An isoleucine lies between a lysine and a glutamine on a strand of our target, the ribonuclease P protein component from the Microgenomates group. Nearby are a histidine and a helix bearing leucine and lysine. What should a nanobody offer such a mixed surface? Nothing here has been tested at the bench: structures and effects on binding all come from a model.

The target: MLPKKNRLTLKADFQTVLKQGKIQHAKYYAFSCVLTEAPEKKVGIIVSNKISKKAVERNKIRRAARAAAQEMLENLPNGILGVFLAKPQANLQTHGVLNKDAREVLKKVV

The starting nanobody: EVQLVESGGGLVQAGGSLRLSCVASGINYDIYLMAWYRQPPGNERDWVATIQGTSISYADSVKGRFTVSRDNAKNTLYLQMNSLEPEDTATYYCWDGTKQIWGQGTLVTVSS

Predicted starting complex, target first:
Amino acid sequence: MLPKKNRLTLKADFQTVLKQGKIQHAKYYAFSCVLTEAPEKKVGIIVSNKISKKAVERNKIRRAARAAAQEMLENLPNGILGVFLAKPQANLQTHGVLNKDAREVLKKVV
Amino acid sequence: EVQLVESGGGLVQAGGSLRLSCVASGINYDIYLMAWYRQPPGNERDWVATIQGTSISYADSVKGRFTVSRDNAKNTLYLQMNSLEPEDTATYYCWDGTKQIWGQGTLVTVSS
């Protein structure tokens, strides 16, 4: 599990990452990030209701991205603030497929 | 309530050009992060281009042929498509990454 201290939670931080970040794309996720001077690494995930009306499905997509962030946390740059943006194709994919895709997009920022 | 409406699709001969528009309707709408995607018939929705702040990026398959621009006063994102090929045939979608909303799409058909 991605530790609570490594989760992006503040609305202002999401807006900064979305407005000023650099975005990378994979098949099921996009990832936008900025680098700050702080040492902490923080990652958030956005999954639109339009991808699925089922909370279980949206949570599966969130969990796969968080798992990828935890697995790669050591490799991410210090001070990174990043946001995963789930794509419609993520719907009904397995955890393993989603996790692999999330890791692929993160490799583009390490 | 914010909606994205794409327009400008149609039938065009190979080598031709089209300009797509995506108008964001809503009060006090700002464009931070937007993208164009396309869905060829019978295929998955593919990324085409993204604008984020002043930074613009393109999929390799469209680099040099497609140009993204915007008019903030009109809340409109544009996709200028030149040198169109039959493989560019798709429904084109506008996406707002900040609000996580999609338009309904505009169909582009490129004939040889």

Numbering runs sequentially along each chain, not by an antibody scheme. Swaps are always in the binder, the residues they touch are the target's, and each step is judged against the best design so far.

What does Q52T do, trading a long polar side chain in CDR2 for a short, branched one? The model cannot place the starting design with confidence, so Gln52 has no known partners.

Result: The swap is predicted to impair binding. The placement stays uncertain, leaving no contacts to explain why.

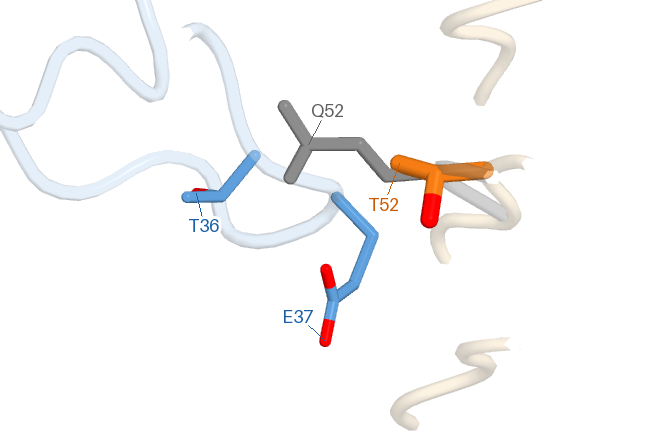
Q52T near the target's Thr36 and Glu37, with the old binder laid onto the new pose, the old side chain gray, the new one orange and target residues blue. Dashes in these pictures mark polar contacts in a single prediction; some don't hold up in repeat predictions, and the text doesn't count them.

And L33I, which moves the branch of a CDR1 side chain closer to the backbone? Leu33 has no established contacts either.

Result: This is predicted to impair binding. No reliable pose emerges to suggest a cause, and the starting design stays.

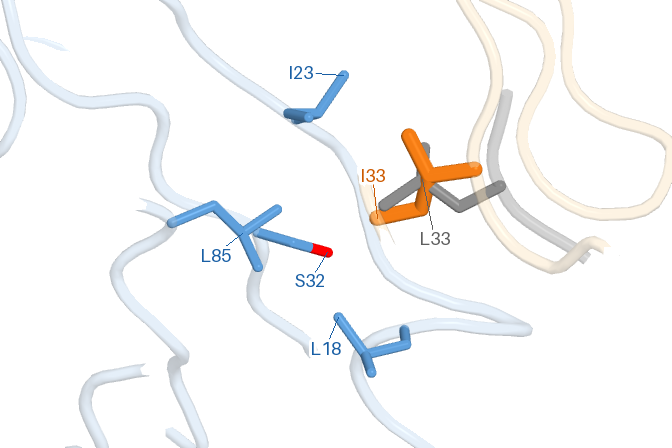
L33I with the target's Leu18, Ile23, Ser32 and Leu85.

What about S55N, exchanging a CDR2 hydroxyl of unknown contacts for an amide?

Result: The model predicts improved binding, and the swap is kept. The binder now has a credible pose, with Asn55 brushing Gly21 and Lys22. Its longer reach may help locate CDR2 along the strand, though such light contacts explain little.

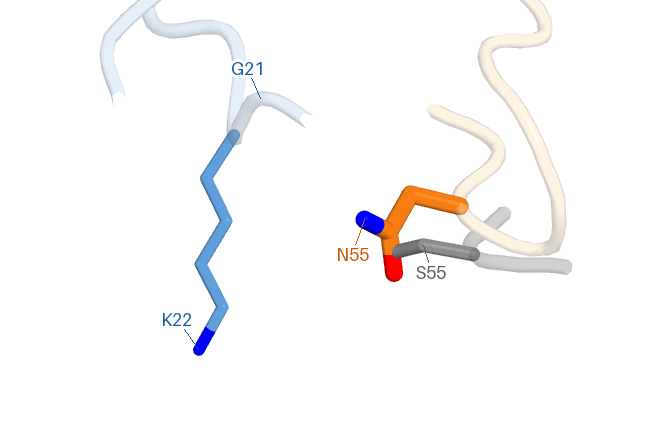
S55N with the target's Gly21 and Lys22.

How does Y32R+L33F+S57G fare? In CDR1, Tyr32 rests against Lys19, and Leu33 grazes Leu18, Ile23 and Leu85. In CDR2, Ser57 just reaches His25.

Result: The trio is predicted to impair binding severely, and the pose becomes unreliable. Arginine may be repelled by Lys19, or phenylalanine may crowd its neighbours, but the swaps cannot be judged separately.

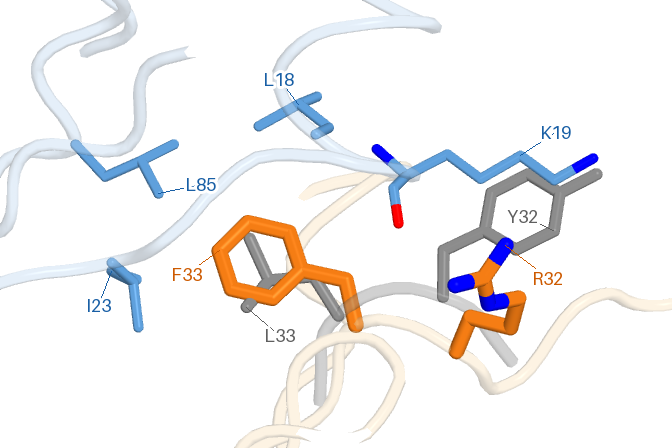
L33F and Y32R laid onto the earlier pose, with the target's Leu18, Lys19, Ile23 and Leu85.

Would Q100L suit CDR3, where Gln100 lies against Ile46 and Ser48?

Result: It is predicted to impair binding, and the model loses confidence in the placement. A spot that is partly greasy and partly polar may prefer glutamine's slim stem and amide tip.

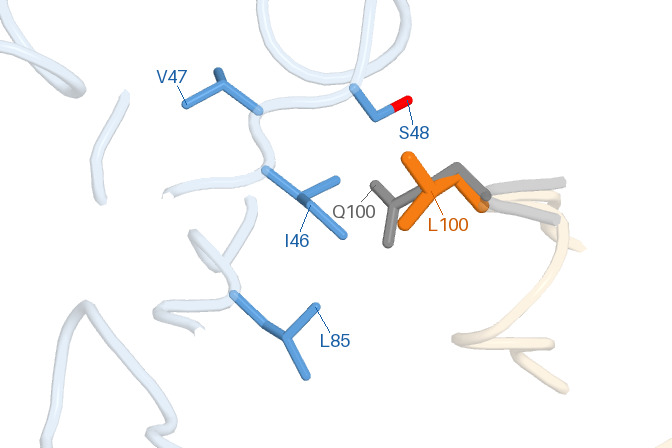
Q100L with the target's Ile46, Val47, Ser48 and Leu85.

What follows from Y32I+T50P+G97A? Tyr32 leans on Lys19, Thr50 in CDR2 meets Ile23 and hydrogen-bonds to His25, and Gly97 in CDR3 skims Leu18 and Leu85.

Result: Binding is predicted to be greatly impaired, with no dependable pose. Proline cannot supply threonine's hydroxyl, but the lost ring or added methyl could matter as much.

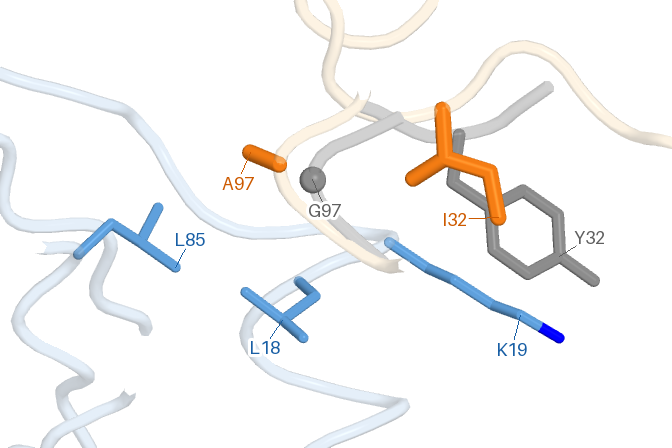
Y32I and G97A with the target's Leu18, Lys19 and Leu85.

How does Q52T behave with Asn55 present? Gln52 now hydrogen-bonds to Ser32 and to the backbone of Val17, Leu18 and Ile23, while nestling against Ile23.

Result: The prediction is sharply impaired binding and an unsettled pose. Threonine is probably too short to reproduce the network on which this design seems to rely.

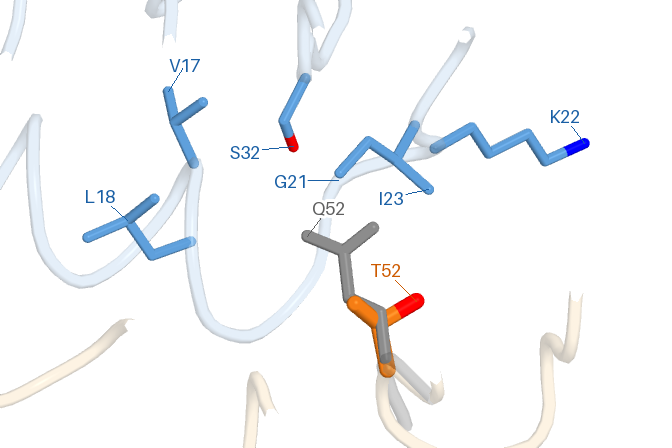
Q52T laid onto the earlier pose, with the target's Val17, Leu18, Gly21, Lys22, Ile23 and Ser32.

What if L33V trims one carbon from the side chain that grazes Leu18, Ile23 and Leu85?

Result: That small trim is predicted to impair binding greatly, and the pose is no longer secure. Since isoleucine also fell short, leucine's reach and shape may matter more than greasiness alone.

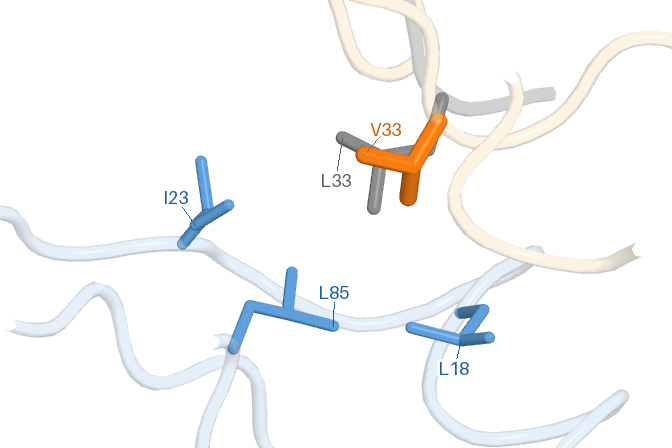
L33V with the target's Leu18, Ile23 and Leu85.

Where does Y29E+S57L+T98F lead? Tyr29 in CDR1 has no lasting contact, Ser57 brushes His25, and Thr98 in CDR3 just reaches Leu18.

Result: The combination is predicted to improve binding and is carried forward. Leu57 settles against Ile23, Phe98 spreads over Gln15, Leu18 and Lys19, and Glu29 finds no steady partner. Burying more nonpolar surface is a plausible reason, though no single swap can claim the credit.

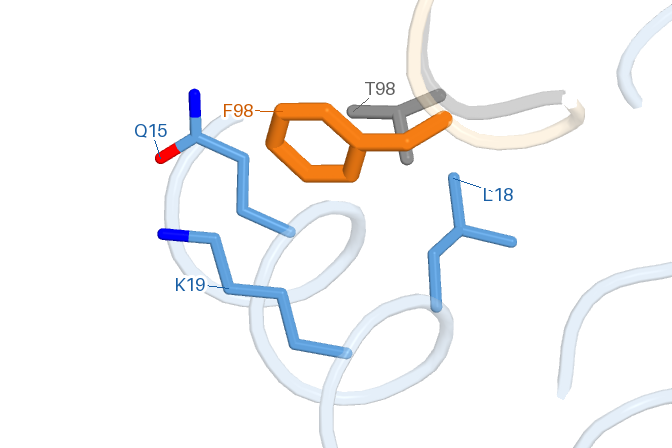
T98F with the target's Gln15, Leu18 and Lys19.

What does Q52T do in this setting? Gln52 bonds to Ser32 and the backbone of Leu18, Gly21 and Ile23, and lies against Gly21 and Ile23.

Result: It is predicted to impair binding heavily, and the placement turns doubtful. The added packing apparently cannot replace those hydrogen bonds.

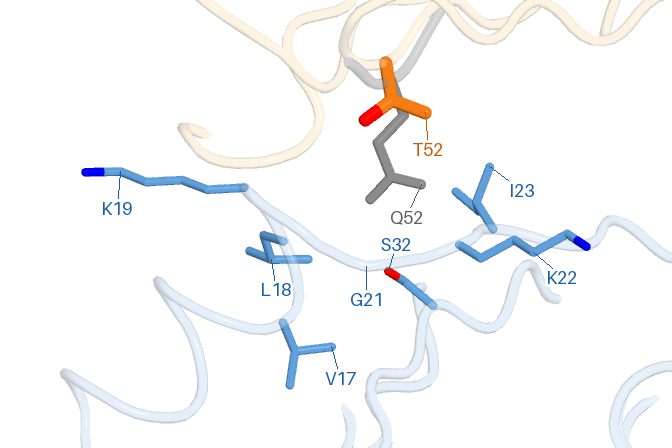
Q52T laid onto the earlier pose, with the target's Val17, Leu18, Lys19, Gly21, Lys22, Ile23 and Ser32.

What of Q52K+L57N+Q100V? Gln52 holds the same network, Leu57 covers Ile23, and Gln100 meets Ile46.

Result: Much impaired binding is predicted, without a trustworthy pose. Lysine has length but cannot both give and accept hydrogen bonds as an amide does. The other two swaps disturb packing and may share the blame.

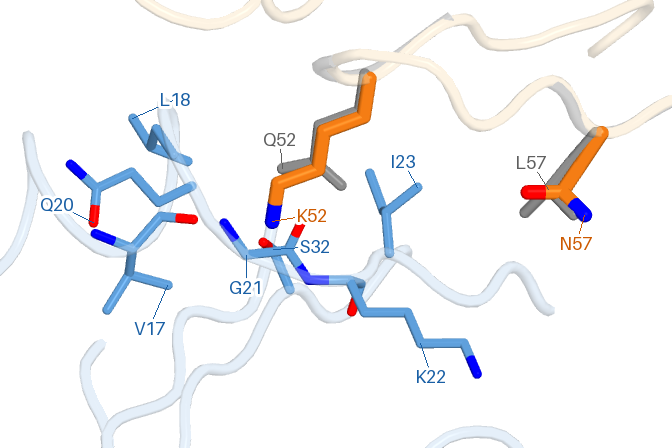
Q52K and L57N laid onto the earlier pose, with the target's Val17, Leu18, Gly21, Lys22, Ile23 and Ser32 among those drawn.

How about Y32E+Q52V+F98Y? Tyr32 rests on Lys19, Gln52 makes its backbone bonds, and Phe98 covers Gln15, Leu18 and Lys19.

Result: These swaps are predicted to impair binding badly, and the model cannot settle on a placement. Valine's side chain makes no hydrogen bonds, and any attraction between Glu32 and Lys19 seems insufficient to offset the losses.

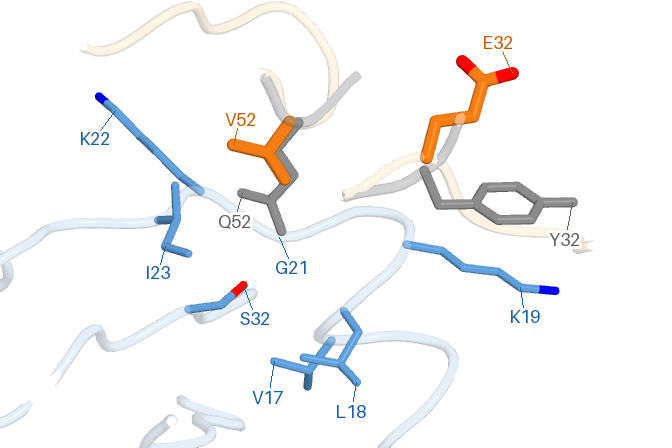
Q52V and Y32E laid onto the earlier pose, with target residues including Leu18, Lys19, Gly21, Ile23 and Ser32.

What happens with L33F+N55A+L57K? Both leucines press against Ile23, and Asn55 lightly touches Lys22.

Result: The set is predicted to impair binding greatly, leaving the pose uncertain. It adds bulk and charge around Ile23 and removes the amide that helped earlier, and any of these could be responsible.

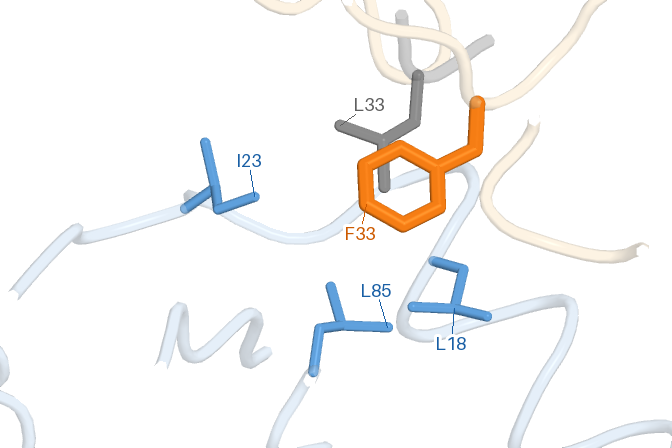
L33F with the target's Leu18, Ile23 and Leu85.

What does D30P do in CDR1, where Asp30 makes no lasting contact?

Result: It is predicted to improve binding and joins the best design so far. Pro30 has no steady partner either, so contacts do not explain the gain. Proline restricts the backbone and may hold the loop in a useful shape.

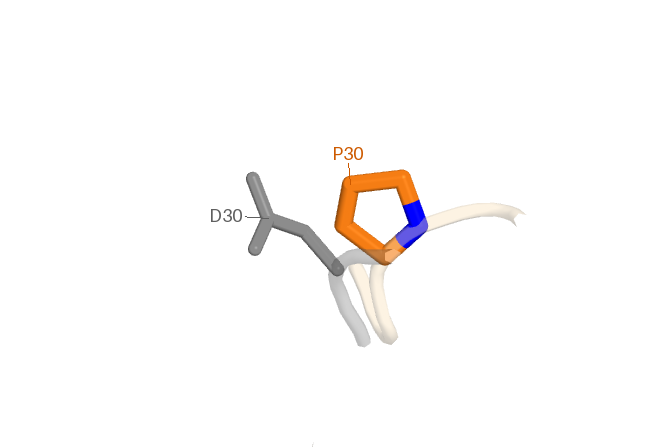
D30P, with no target residue close enough to draw.

How does N28T+I31L+Q52T turn out? Asn28 and Ile31 in CDR1 lack steady contacts. Gln52 bonds to Ser32 and the backbone of Val17, Leu18 and Ile23, and lies against Gly21 and Ile23.

Result: Together they are predicted to improve binding, and all three are kept. Thr52 retains only the packing against Ile23, while Thr28 and Leu31 have no steady partners. Elsewhere, the binder's Glu29 gains a salt bridge to Lys19, and its Thr54 bonds to the Gln20 backbone and rests against Lys22.

The altered CDR1, including Pro30, may permit a fit in which these contacts replace glutamine's network. A swap that is costly alone can belong to a favorable combination.

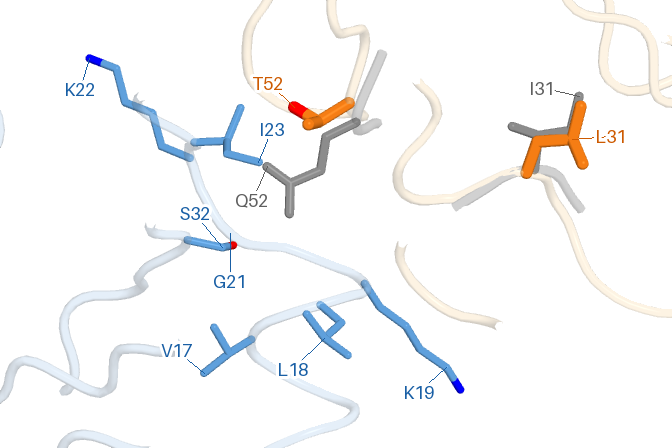
Q52T and I31L with target residues including Val17, Leu18, Lys19, Gly21, Ile23 and Ser32.

What comes of Y32H+T54N+F98W? Tyr32 lies on Lys19, Thr54 holds the Gln20 backbone and Lys22, and Phe98 spans Gln15, Leu18 and Lys19.

Result: The model predicts severely impaired binding and offers no firm pose. Both rings around Lys19 change size as the threonine is lost, so the fit could suffer in several places.

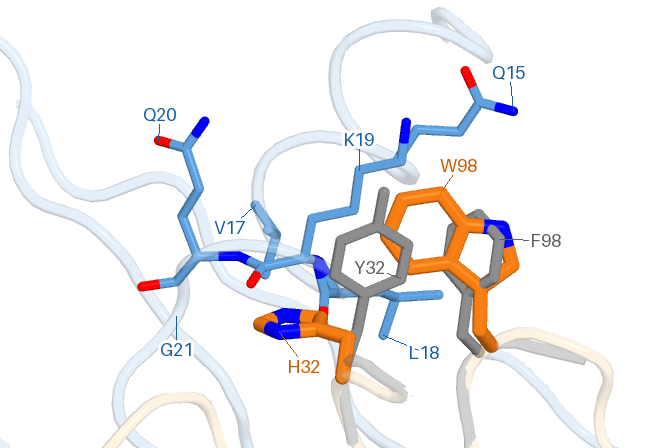
F98W and Y32H laid onto the earlier pose, with target residues including Gln15, Leu18 and Lys19.

And T54D+F98I+Q100F? Thr54 and Phe98 have those same partners, and Gln100 sits against Ile46.

Result: This too is predicted to impair binding greatly, with the placement in doubt. Aspartate cannot donate a side-chain hydrogen bond to a backbone carbonyl, and Phe100 may be too bulky, but neither effect is isolated.

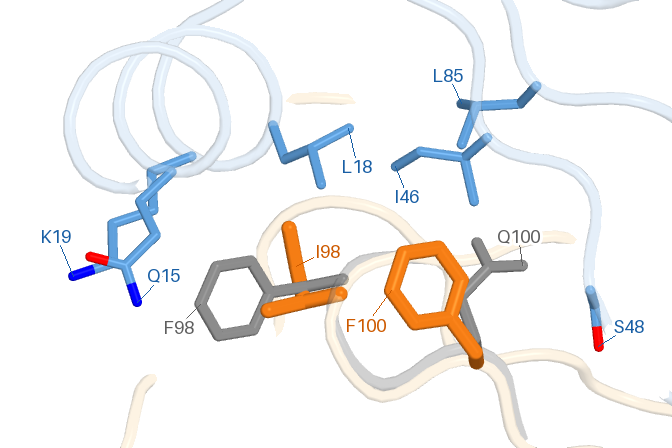
Q100F and F98I laid onto the earlier pose, with the target's Gln15, Leu18, Lys19, Ile46, Ser48 and Leu85.

What do we get from E29D+L57E+F98V? Glu29 pairs with Lys19, Leu57 covers Ile23 and Gln24, and Phe98 spans Gln15, Leu18 and Lys19.

Result: Predicted binding is about unchanged, so the swaps are not adopted. Asp29 only grazes Lys19, Glu57 lies against His25, and Val98 keeps Leu18 and Lys19. The binder's Arg45, Asp46 and Trp47 gain contacts with Pro88, Gln89 and Lys87 respectively, while its Glu44 leaves Gln89. These framework gains may offset the losses in the loops.

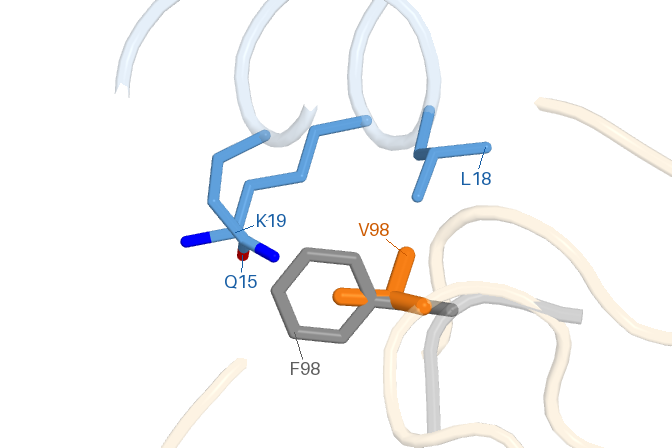
F98V with the target's Gln15, Leu18 and Lys19.

What about K99R, which keeps the positive charge at a CDR3 position with no steady contact?

Result: The swap is predicted to improve binding and is kept. Arg99 has no lasting partner either, so the contacts leave this gain unexplained.

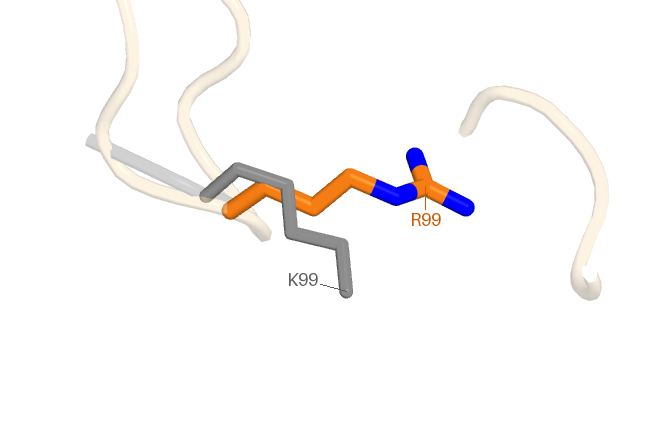
K99R, with no target residue near enough to show.

The best design overall carries N28T+Y29E+D30P+I31L+Q52T+S55N+S57L+T98F+K99R. It is predicted to bind far better than the start, and its interface is modelled with confidence.

Its sequence: EVQLVESGGGLVQAGGSLRLSCVASGITEPLYLMAWYRQPPGNERDWVATITGTNILYADSVKGRFTVSRDNAKNTLYLQMNSLEPEDTATYYCWDGFRQIWGQGTLVTVSS

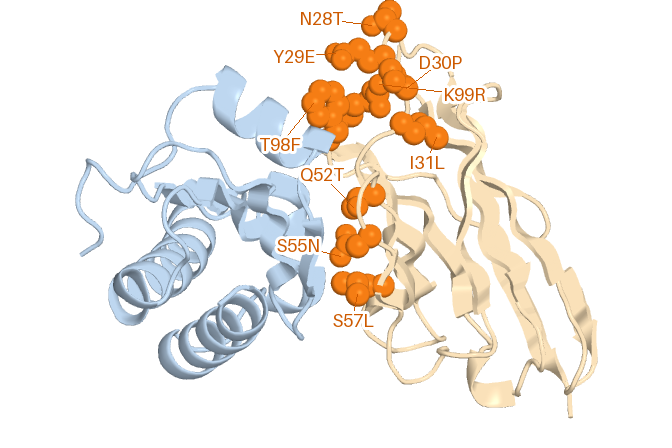
The final complex, target pale blue and binder pale orange, with side chains that differ from the start as orange spheres.

So what does this target want? The predictions favor surrounding its Ile23 with medium-sized aliphatic side chains and threonines: the binder's Leu33, Leu57, Thr50 and Thr52. Polar partners line the same strand, with Asn55 bonding to the Ile23 backbone, Thr50 and Trp47 bonding to His25, and Thr54 resting against Lys22.

On the helix, the favored design sets the rings of Tyr32 and Phe98 against the target's Lys19 and pairs its charge with Glu29, although one combination tolerates changes at binder positions 29, 57 and 98. The binder's Gln100, Trp95, Trp102 and Glu44 complete the interface against the target's Ile46, Leu85, Pro88 and Gln89 respectively. Proline at binder position 30 and arginine at 99 are favored without steady contact.

The predictions argue against isoleucine or valine at binder position 33, leucine at 100, and shortening Gln52 on its own while it holds the target's backbone. Replacing Tyr32 or Thr54 also looks risky, though that evidence comes only from combined swaps.